The target is a DUF370 domain-containing protein from Caldicellulosiruptor, or possibly one domain of it. Its site consists of a largely hydrophobic strand with an accessible edge, flanked by helices.

Target sequence: MFAHIGEDYVINSAELLVILSWDSFVRSEDNLKILENLKAQDRIVVINDDIKKSIIILEVDGRMYGIISPVSPGTIAKRLLNFNLYFENYLDQE

Starting minibinder, 82 residues: MSKLEELLEAYINSNRDPEFAMKLAEAIYEGLKKEYGGDVSMKVRRVEENSIFVEIYEPEIPGKPKIDVYIFPKDPEKLKKQ

The two are predicted to dock like this:
């Protein structure tokens, strides 16, 4: 399953670990430590420096990555759900 | 290494086991609870085919923002069969 997460970026649900609201993420010192560690390893992507609504934590081949997205967590989740349900419902009714 | 980071690594090493996904949700909740002085609640809203939706909200702000957390374990439906 795939979802647009801002600009021309697309994510694959098979790589997803967790999606959090950005405002929630930055409230916790432990969360900011994760961000600092990923930045030190060049494993953070910031899609839009001016608009940050979510942080997406991914795993690819055992490596943790982070993407800071201008799209809210609920919108990303709906895009993933709607893509899958849309195809299933369409095929079932046709 | 932070407590949340350790749990994320354990979750990866468990091959995204849904029980570890719940441990992540609890760790996020405890962190927010600490920041808000204990005035927050956690509720698992849905266990979907491919995700766990968790709301964390402040009781002092009725009808106001819920902190949404989406976690994507393998076989989240295992949590429904308890």
């Amino acid at each position: 399953m795939f979802a647009h997460i801002g600009e021309d970026y697309v994510i694959n649900s098979a790589e997803l670990l967790v999606i959090l609201s950005w405002d929630s993420f930055v409230r916790s010192e432990d969360n900011l430590k994760i961000l600092e560690n990923l930045k030190a390893q060049d494993r953070i992507v910031v899609i839009n420096d001016d608009i940050k609504k979510s942080i997406i934590i991914l795993e690819v081949d055992g490596r943790m990555y982070g993407i800071i997205s201008p799209v809210s967590p609920g919108t990303i989740a709906k895009r993933l759900l709607n893509f899958n349900l849309y195809f299933e419902n369409y095929l079932d009714q046709e | 290494m932070s407590k949340l980071e350790e749990l994320l690594e354990a979750y990866i090493n468990s091959n995204r086991d849904p029980e570890f996904a719940m441990k992540l949700a609890e760790a996020i909740y405890e962190g927010l609870k600490k920041e808000y002085g204990g005035d927050v609640s956690m509720k698992v809203r849905r266990v979907e085919e491919n995700s766990i939706f968790v709301e964390i909200y402040e009781p002092e702000i009725p009808g106001k923002p819920k902190i949404d957390v989406y976690i994507f374990p393998k076989d989240p439906e295992k949590l429904k069969k308890q």

All structures and binding effects here are model predictions, not experimental findings. Each variant mutates the current lead, the best design so far, and is compared with it.

## Variant 1: E5Q

Glu5, in the binder's first helix, rests against target Ile34 and hydrogen-bonds to Asn37. The amide substitution is predicted to leave binding about the same. Gln5 keeps both interactions, suggesting that the charge is dispensable. The starting design remains the lead.

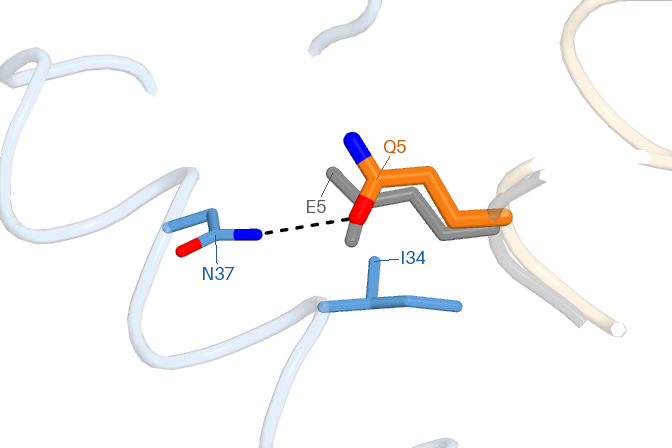
E5Q beside target Ile34 and Asn37, with the old side chain gray, the new one orange and target residues blue. Dashes in these pictures mark polar contacts in a single prediction; the discussion ignores those that don't recur across predictions.

## Variant 2: D68N

Asp68, on the binder's third strand, only grazes target Ile19, Leu20, Ser21 and Pro73. Predicted binding is essentially unchanged, and the mutation is dropped. Asn68 forms a backbone hydrogen bond with target Ser21, to no evident benefit.

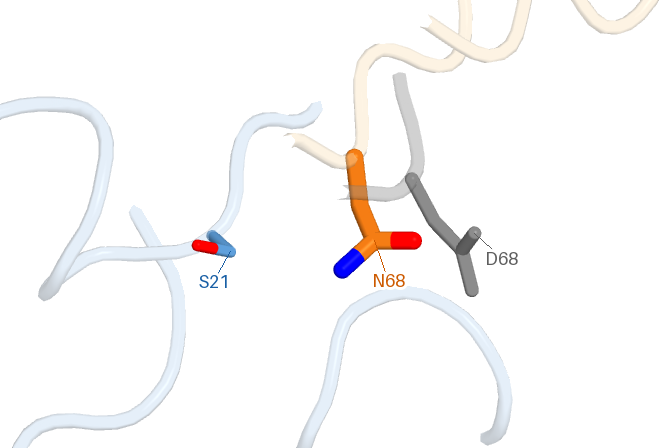
D68N near target Ser21.

## Variant 3: L8A/R16K

Leu8, in the first helix, packs against target Met64. The binder's loop residue Arg16 hydrogen-bonds to the backbone of target Ala14 and Leu16, touches Glu15 and Leu17, and forms a salt bridge with Glu59. This variant is predicted to bind worse and is discarded. No reliable pose emerges, so lost leucine bulk and altered loop bonding are both possible causes.

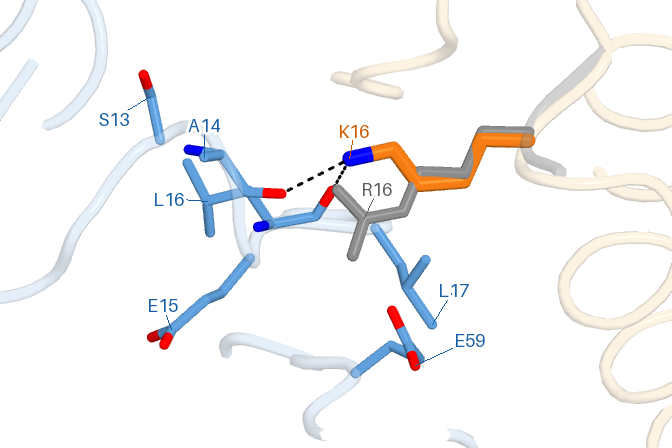
R16K with target Ser13 through Leu17 and Glu59.

## Variant 4: G31Q

Gly31, in the binder's second helix, has no persistent target contact. Glutamine here is predicted to improve binding, and the variant becomes the current lead. Gln31 hydrogen-bonds to target Asn31, probably bridging a gap that glycine cannot. It may also steady the helix.

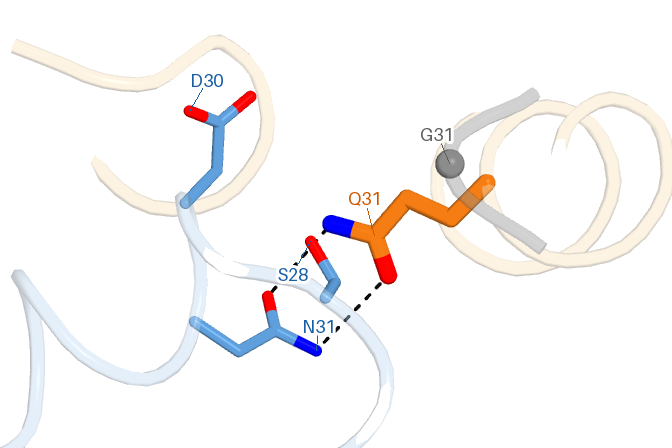
G31Q near target Ser28, Asp30 and Asn31.

## Variant 5: R46L/E49F

Both positions lie on the binder's first strand, where Arg46 brushes target Leu85 and Glu49 has no lasting contact. Predicted binding hardly moves, so the lead stays. Neither new side chain engages the target, which likely leaves the added hydrophobic surface unused.

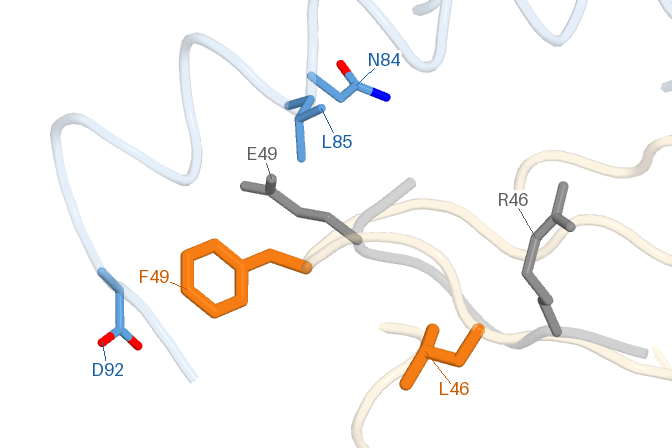
R46L/E49F with target Asn84, Leu85 and Asp92.

## Variant 6: S2P/E35Q

Ser2, near the binder's N-terminus, touches target Asp30, and Glu35 in the second helix lies against target Arg27. The pair is predicted to be neutral and is not kept. Pro2 loses its contact, while Gln35 stays on Arg27 and hydrogen-bonds to the backbone of target Ser24. Gains and losses may cancel.

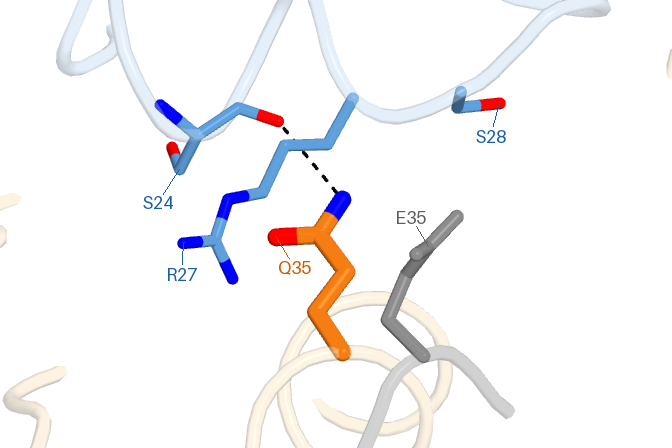
E35Q with target Ser24, Arg27 and Ser28.

## Variant 7: Y11H

Tyr11, in the first helix, packs against target Leu17. Histidine is predicted to impair binding and is rejected. His11 scarcely reaches Leu17, and a smaller, more polar ring is probably a poor partner for leucine.

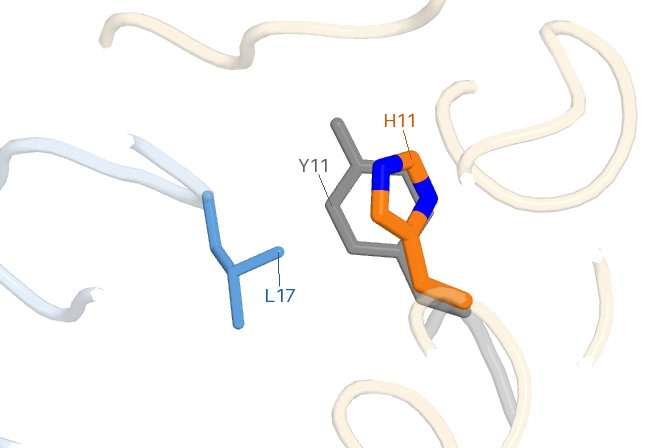
Y11H beside target Leu17.

## Variant 8: Q31H/F72L

Binder Gln31 hydrogen-bonds to target Asn31. Phe72, just past the third strand, contacts target Leu16, Ile19 and Leu80 and bonds backbone to backbone with Leu17. The model predicts worse binding, and the lead stands. The pose shifts, His31 merely skims target Ser28, and Leu72 holds no stable contact. Either the polar or the hydrophobic loss could be responsible.

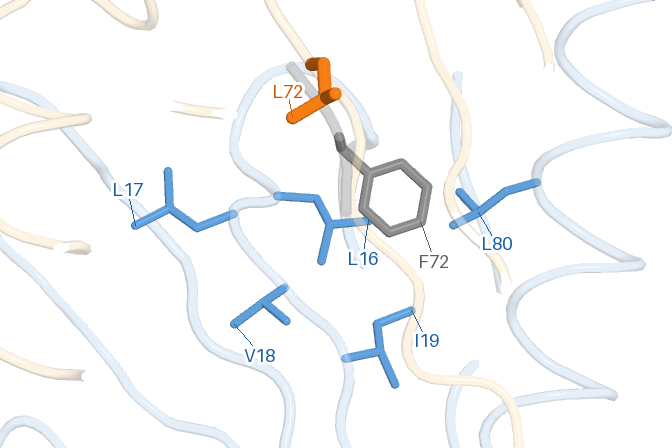
F72L with target Leu16 through Ile19 and Leu80.

## Variant 9: Y70K

Tyr70, on the third strand, pairs its backbone with target Ile19 and lays its ring against Pro73, Gly74 and Ala77. With lysine, the design is predicted to bind worse and is set aside. The backbone bond survives, but the Gly74 contact goes. A flexible, charged chain probably covers this nonpolar helix surface less well than a flat ring.

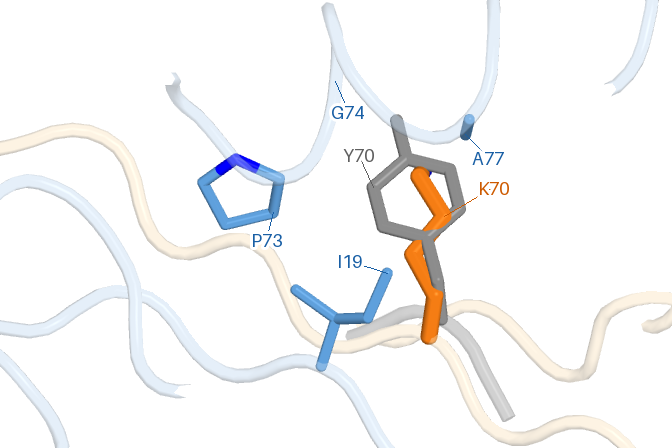
Y70K with target Ile19, Pro73, Gly74 and Ala77.

## Variant 10: R16I/F72Y

Binder Arg16 bonds to the target's Ala14 and Leu16 backbone and to Glu59, while Phe72 sits among target Leu16, Ile19 and Leu80. Predicted binding is far worse, ruling the pair out. The model finds no dependable pose. Isoleucine cannot make arginine's side-chain bonds, and tyrosine may push a hydroxyl into hydrophobic surroundings, but the effects cannot be separated.

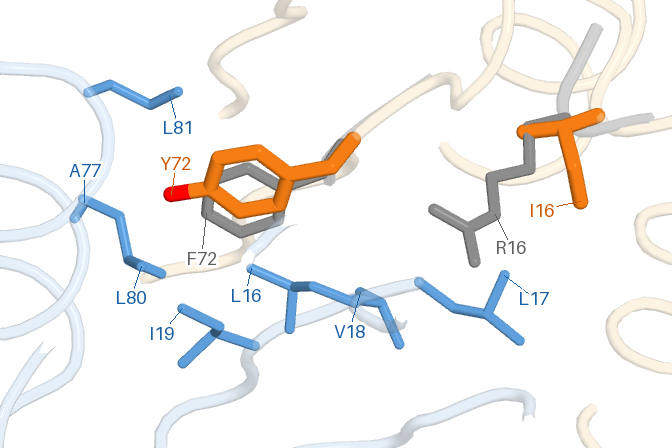
R16I/F72Y with target Leu16 through Ile19, Ala77, Leu80 and Leu81.

## Variant 11: L4F

Leu4, early in the first helix, rests on target Ile34. Phenylalanine is predicted to impair binding and is not adopted. Phe4 additionally reaches target Ile57, but binder Glu5 loses its hydrogen bond to target Asn37. The larger ring may nudge the helix out of place.

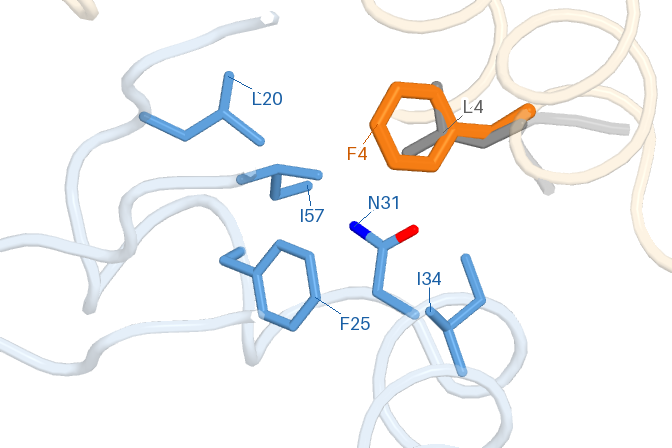
L4F among target Leu20, Phe25, Asn31, Ile34 and Ile57.

## Variant 12: E5I/Y70W

Binder Glu5 contacts target Ile34 and Asn37, and Tyr70 covers target Pro73, Gly74 and Ala77. Together the mutations are predicted to bind worse, leaving the lead in place. Ile5 keeps Ile34 but cannot hydrogen-bond to Asn37. Trp70 retains the backbone pairing and Ala77, trading Pro73 and Gly74 for target Leu81. Either change could carry the cost.

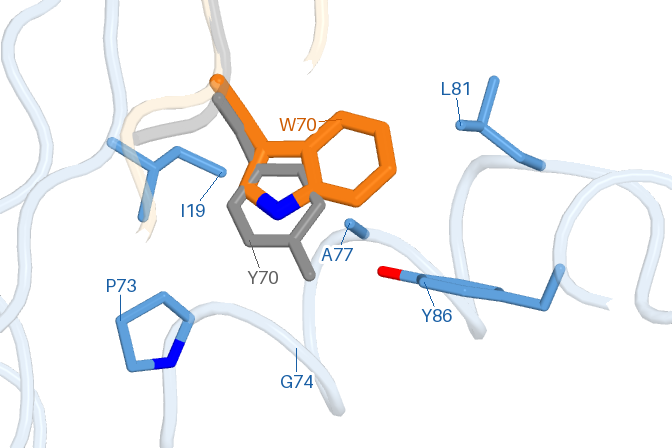
Y70W with target Ile19, Pro73, Gly74, Ala77, Leu81 and Tyr86.

## Variant 13: L8Q/E35R

In the current lead, Leu8 packs against target Ile57 and Met64, and Glu35 against target Arg27. This combination is predicted to impair binding severely and is dropped. No trustworthy pose remains. Plausible causes are a polar amide on a hydrophobic patch and repulsion between arginines.

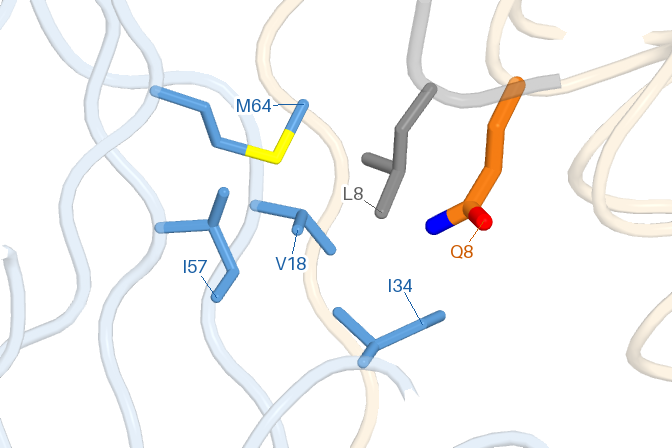
L8Q with target Val18, Ile34, Ile57 and Met64.

## Variant 14: Y11L/E35P

Binder Tyr11 leans on target Leu17, and Glu35 on target Arg27. The prediction shows little change in binding, and neither mutation is retained. Both contacts become faint, while binder Leu32, Val47 and Phe72 pick up target Ser24, Leu81 and Leu17, respectively. These gains may compensate, and leucine at least keeps position 11 hydrophobic.

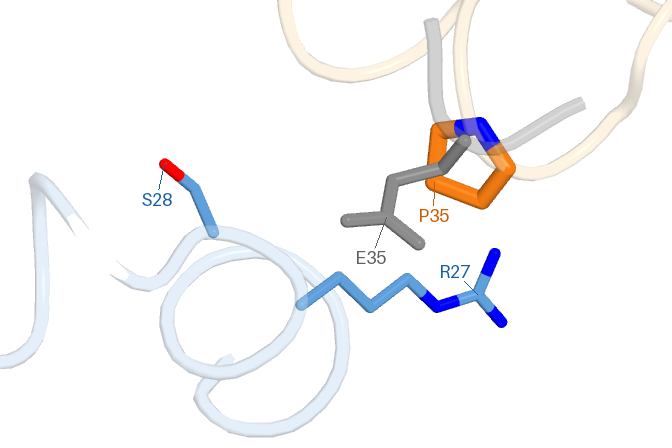
E35P near target Arg27 and Ser28.

## Variant 15: Y11F/L32K

Tyr11 again starts against target Leu17, while Leu32 in the second helix only grazes target Ser24. This variant is predicted to bind better and takes over as the current lead. Phe11 preserves the Leu17 packing, and Lys32 hydrogen-bonds to Ser24 through both its side chain and backbone. Binder Arg16 loses its salt bridge to target Glu59. Lysine plausibly suits the polar surface better, though neither mutation is tested alone.

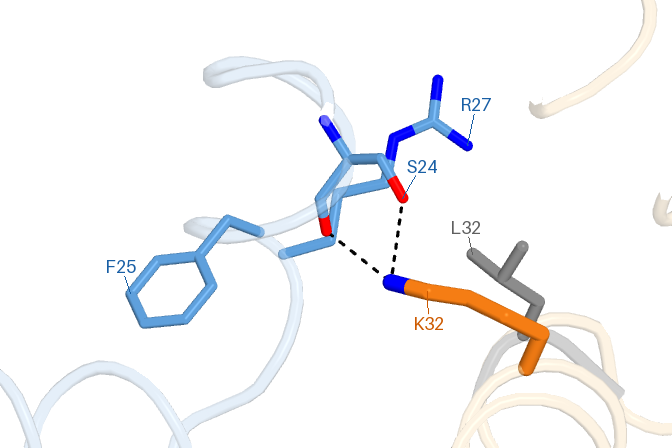
L32K with target Ser24, Phe25 and Arg27.

## Variant 16: I52L/P59I

Ile52 and Pro59, both on the binder's second strand, make no consistent target contact. The pair is predicted to improve binding and is carried forward. Leu52 reaches target Leu80, and binder Tyr70 and Ile71 gain packing on target Ile19 and Val18, although Arg16 and Lys32 each give up some hydrogen bonding. Closer hydrophobic packing may explain the gain. Ile59 stays off the target but could help by regularizing the strand.

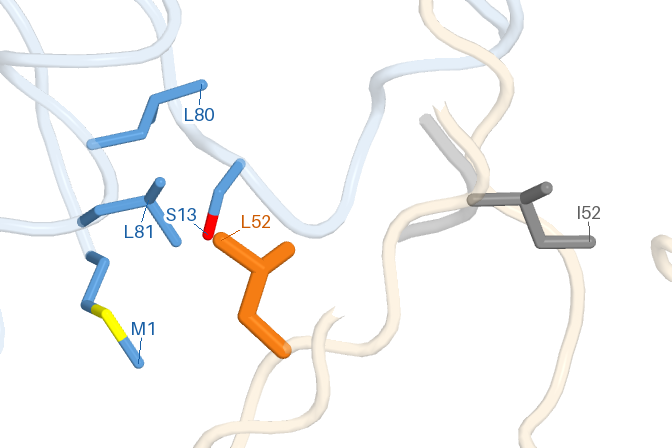
I52L with target Met1, Ser13, Leu80 and Leu81, the old binder laid onto the new pose.

## Variant 17: E35S/Y70V

Binder Glu35 now forms a salt bridge with target Arg27, and Tyr70 packs against target Ile19, Pro73, Gly74 and Ala77. The variant is predicted to bind far worse and is discarded. The pose shifts, Ser35 loses Arg27, and Val70 keeps Ile19 and Pro73 but misses Gly74 and Ala77. Since position 35 tolerated earlier changes, the missing ring is the likelier cause, though this is not isolated.

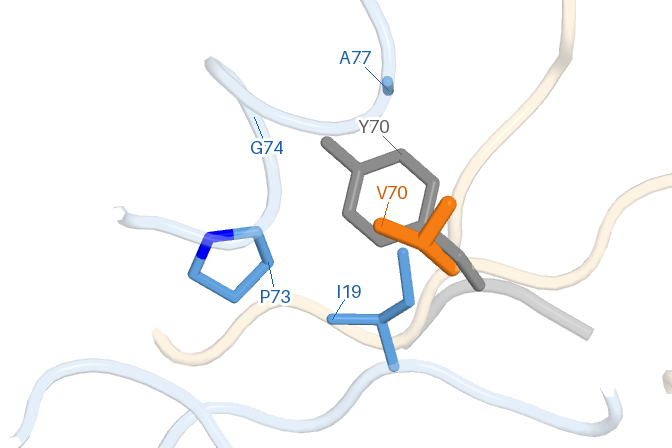
Y70V with target Ile19, Pro73, Gly74 and Ala77.

## Variant 18: F11S

Binder Phe11 packs against target Leu17. Serine is predicted to impair binding sharply, so phenylalanine stays. Ser11 hardly meets Leu17, and binder Ile71 loses target Val18. Alongside the histidine and leucine results, this suggests a need for hydrophobic bulk at position 11.

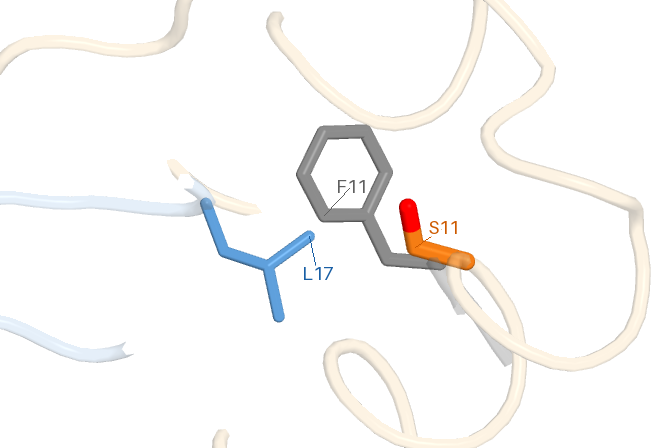
F11S beside target Leu17.

## Variant 19: R16K

In the current lead, Arg16 only packs against target Leu17. Lysine is predicted to bind about equally well and is not taken up. Lys16 keeps that contact and hydrogen-bonds to the backbone of target Ala14 and Leu16. This tolerance points to L8A as the liability in variant 3, although the surrounding sequence has since changed.

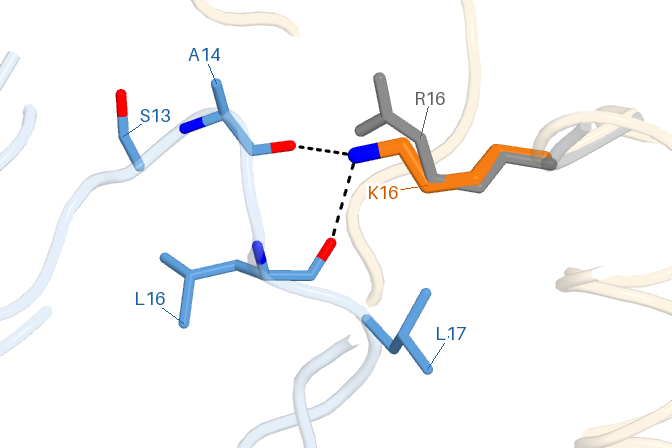
R16K with target Ser13, Ala14, Leu16 and Leu17.

## What the predictions favor

The best design is variant 16, carrying Y11F/G31Q/L32K/I52L/P59I. It is predicted to bind far better than the starting design, with a confidently modelled interface.

Final sequence: MSKLEELLEAFINSNRDPEFAMKLAEAIYEQKKKEYGGDVSMKVRRVEENSLFVEIYEIEIPGKPKIDVYIFPKDPEKLKKQ

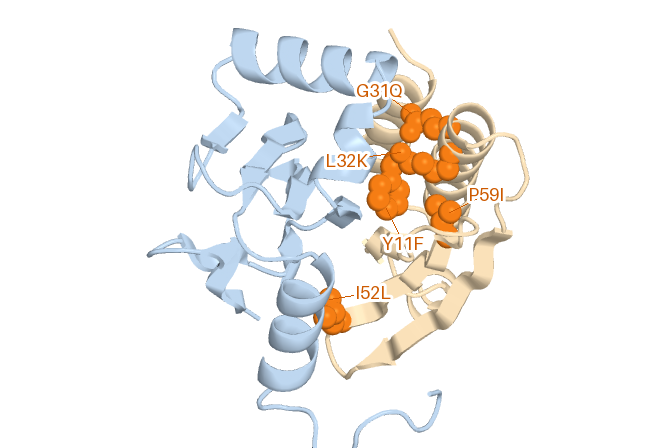
The final complex, with the target pale blue, the binder pale orange and side chains that differ from the start as orange spheres.

The predictions favor a binder strand paired with target Leu17 and Ile19, surrounded by well-fitted hydrophobic side chains. Binder Tyr70 covers target Pro73, Gly74 and Ala77, Phe72 sits among target Leu16, Ile19 and Leu80, and Leu52 adds to the packing on Leu80. From the first helix, Leu4 meets target Ile34, Leu8 and Ile12 meet Met64, and a bulky nonpolar residue at position 11 covers Leu17.

At the polar rim, the models favor long hydrogen-bonding side chains: binder Gln31 toward target Asn31, Lys32 toward target Ser24, and glutamate or glutamine at position 5 toward target Asn37. Binder position 16 accepts arginine or lysine, and position 35 is fairly tolerant, though arginine facing target Arg27 is suspect.

The predictions disfavor small or polar residues at binder position 11, phenylalanine at 4 and lysine at 70. Evidence from paired mutations also argues against replacing Leu8 or Phe72, or putting valine or tryptophan at 70. Hydrophobic residues that never reach the target are no assured source of predicted gain.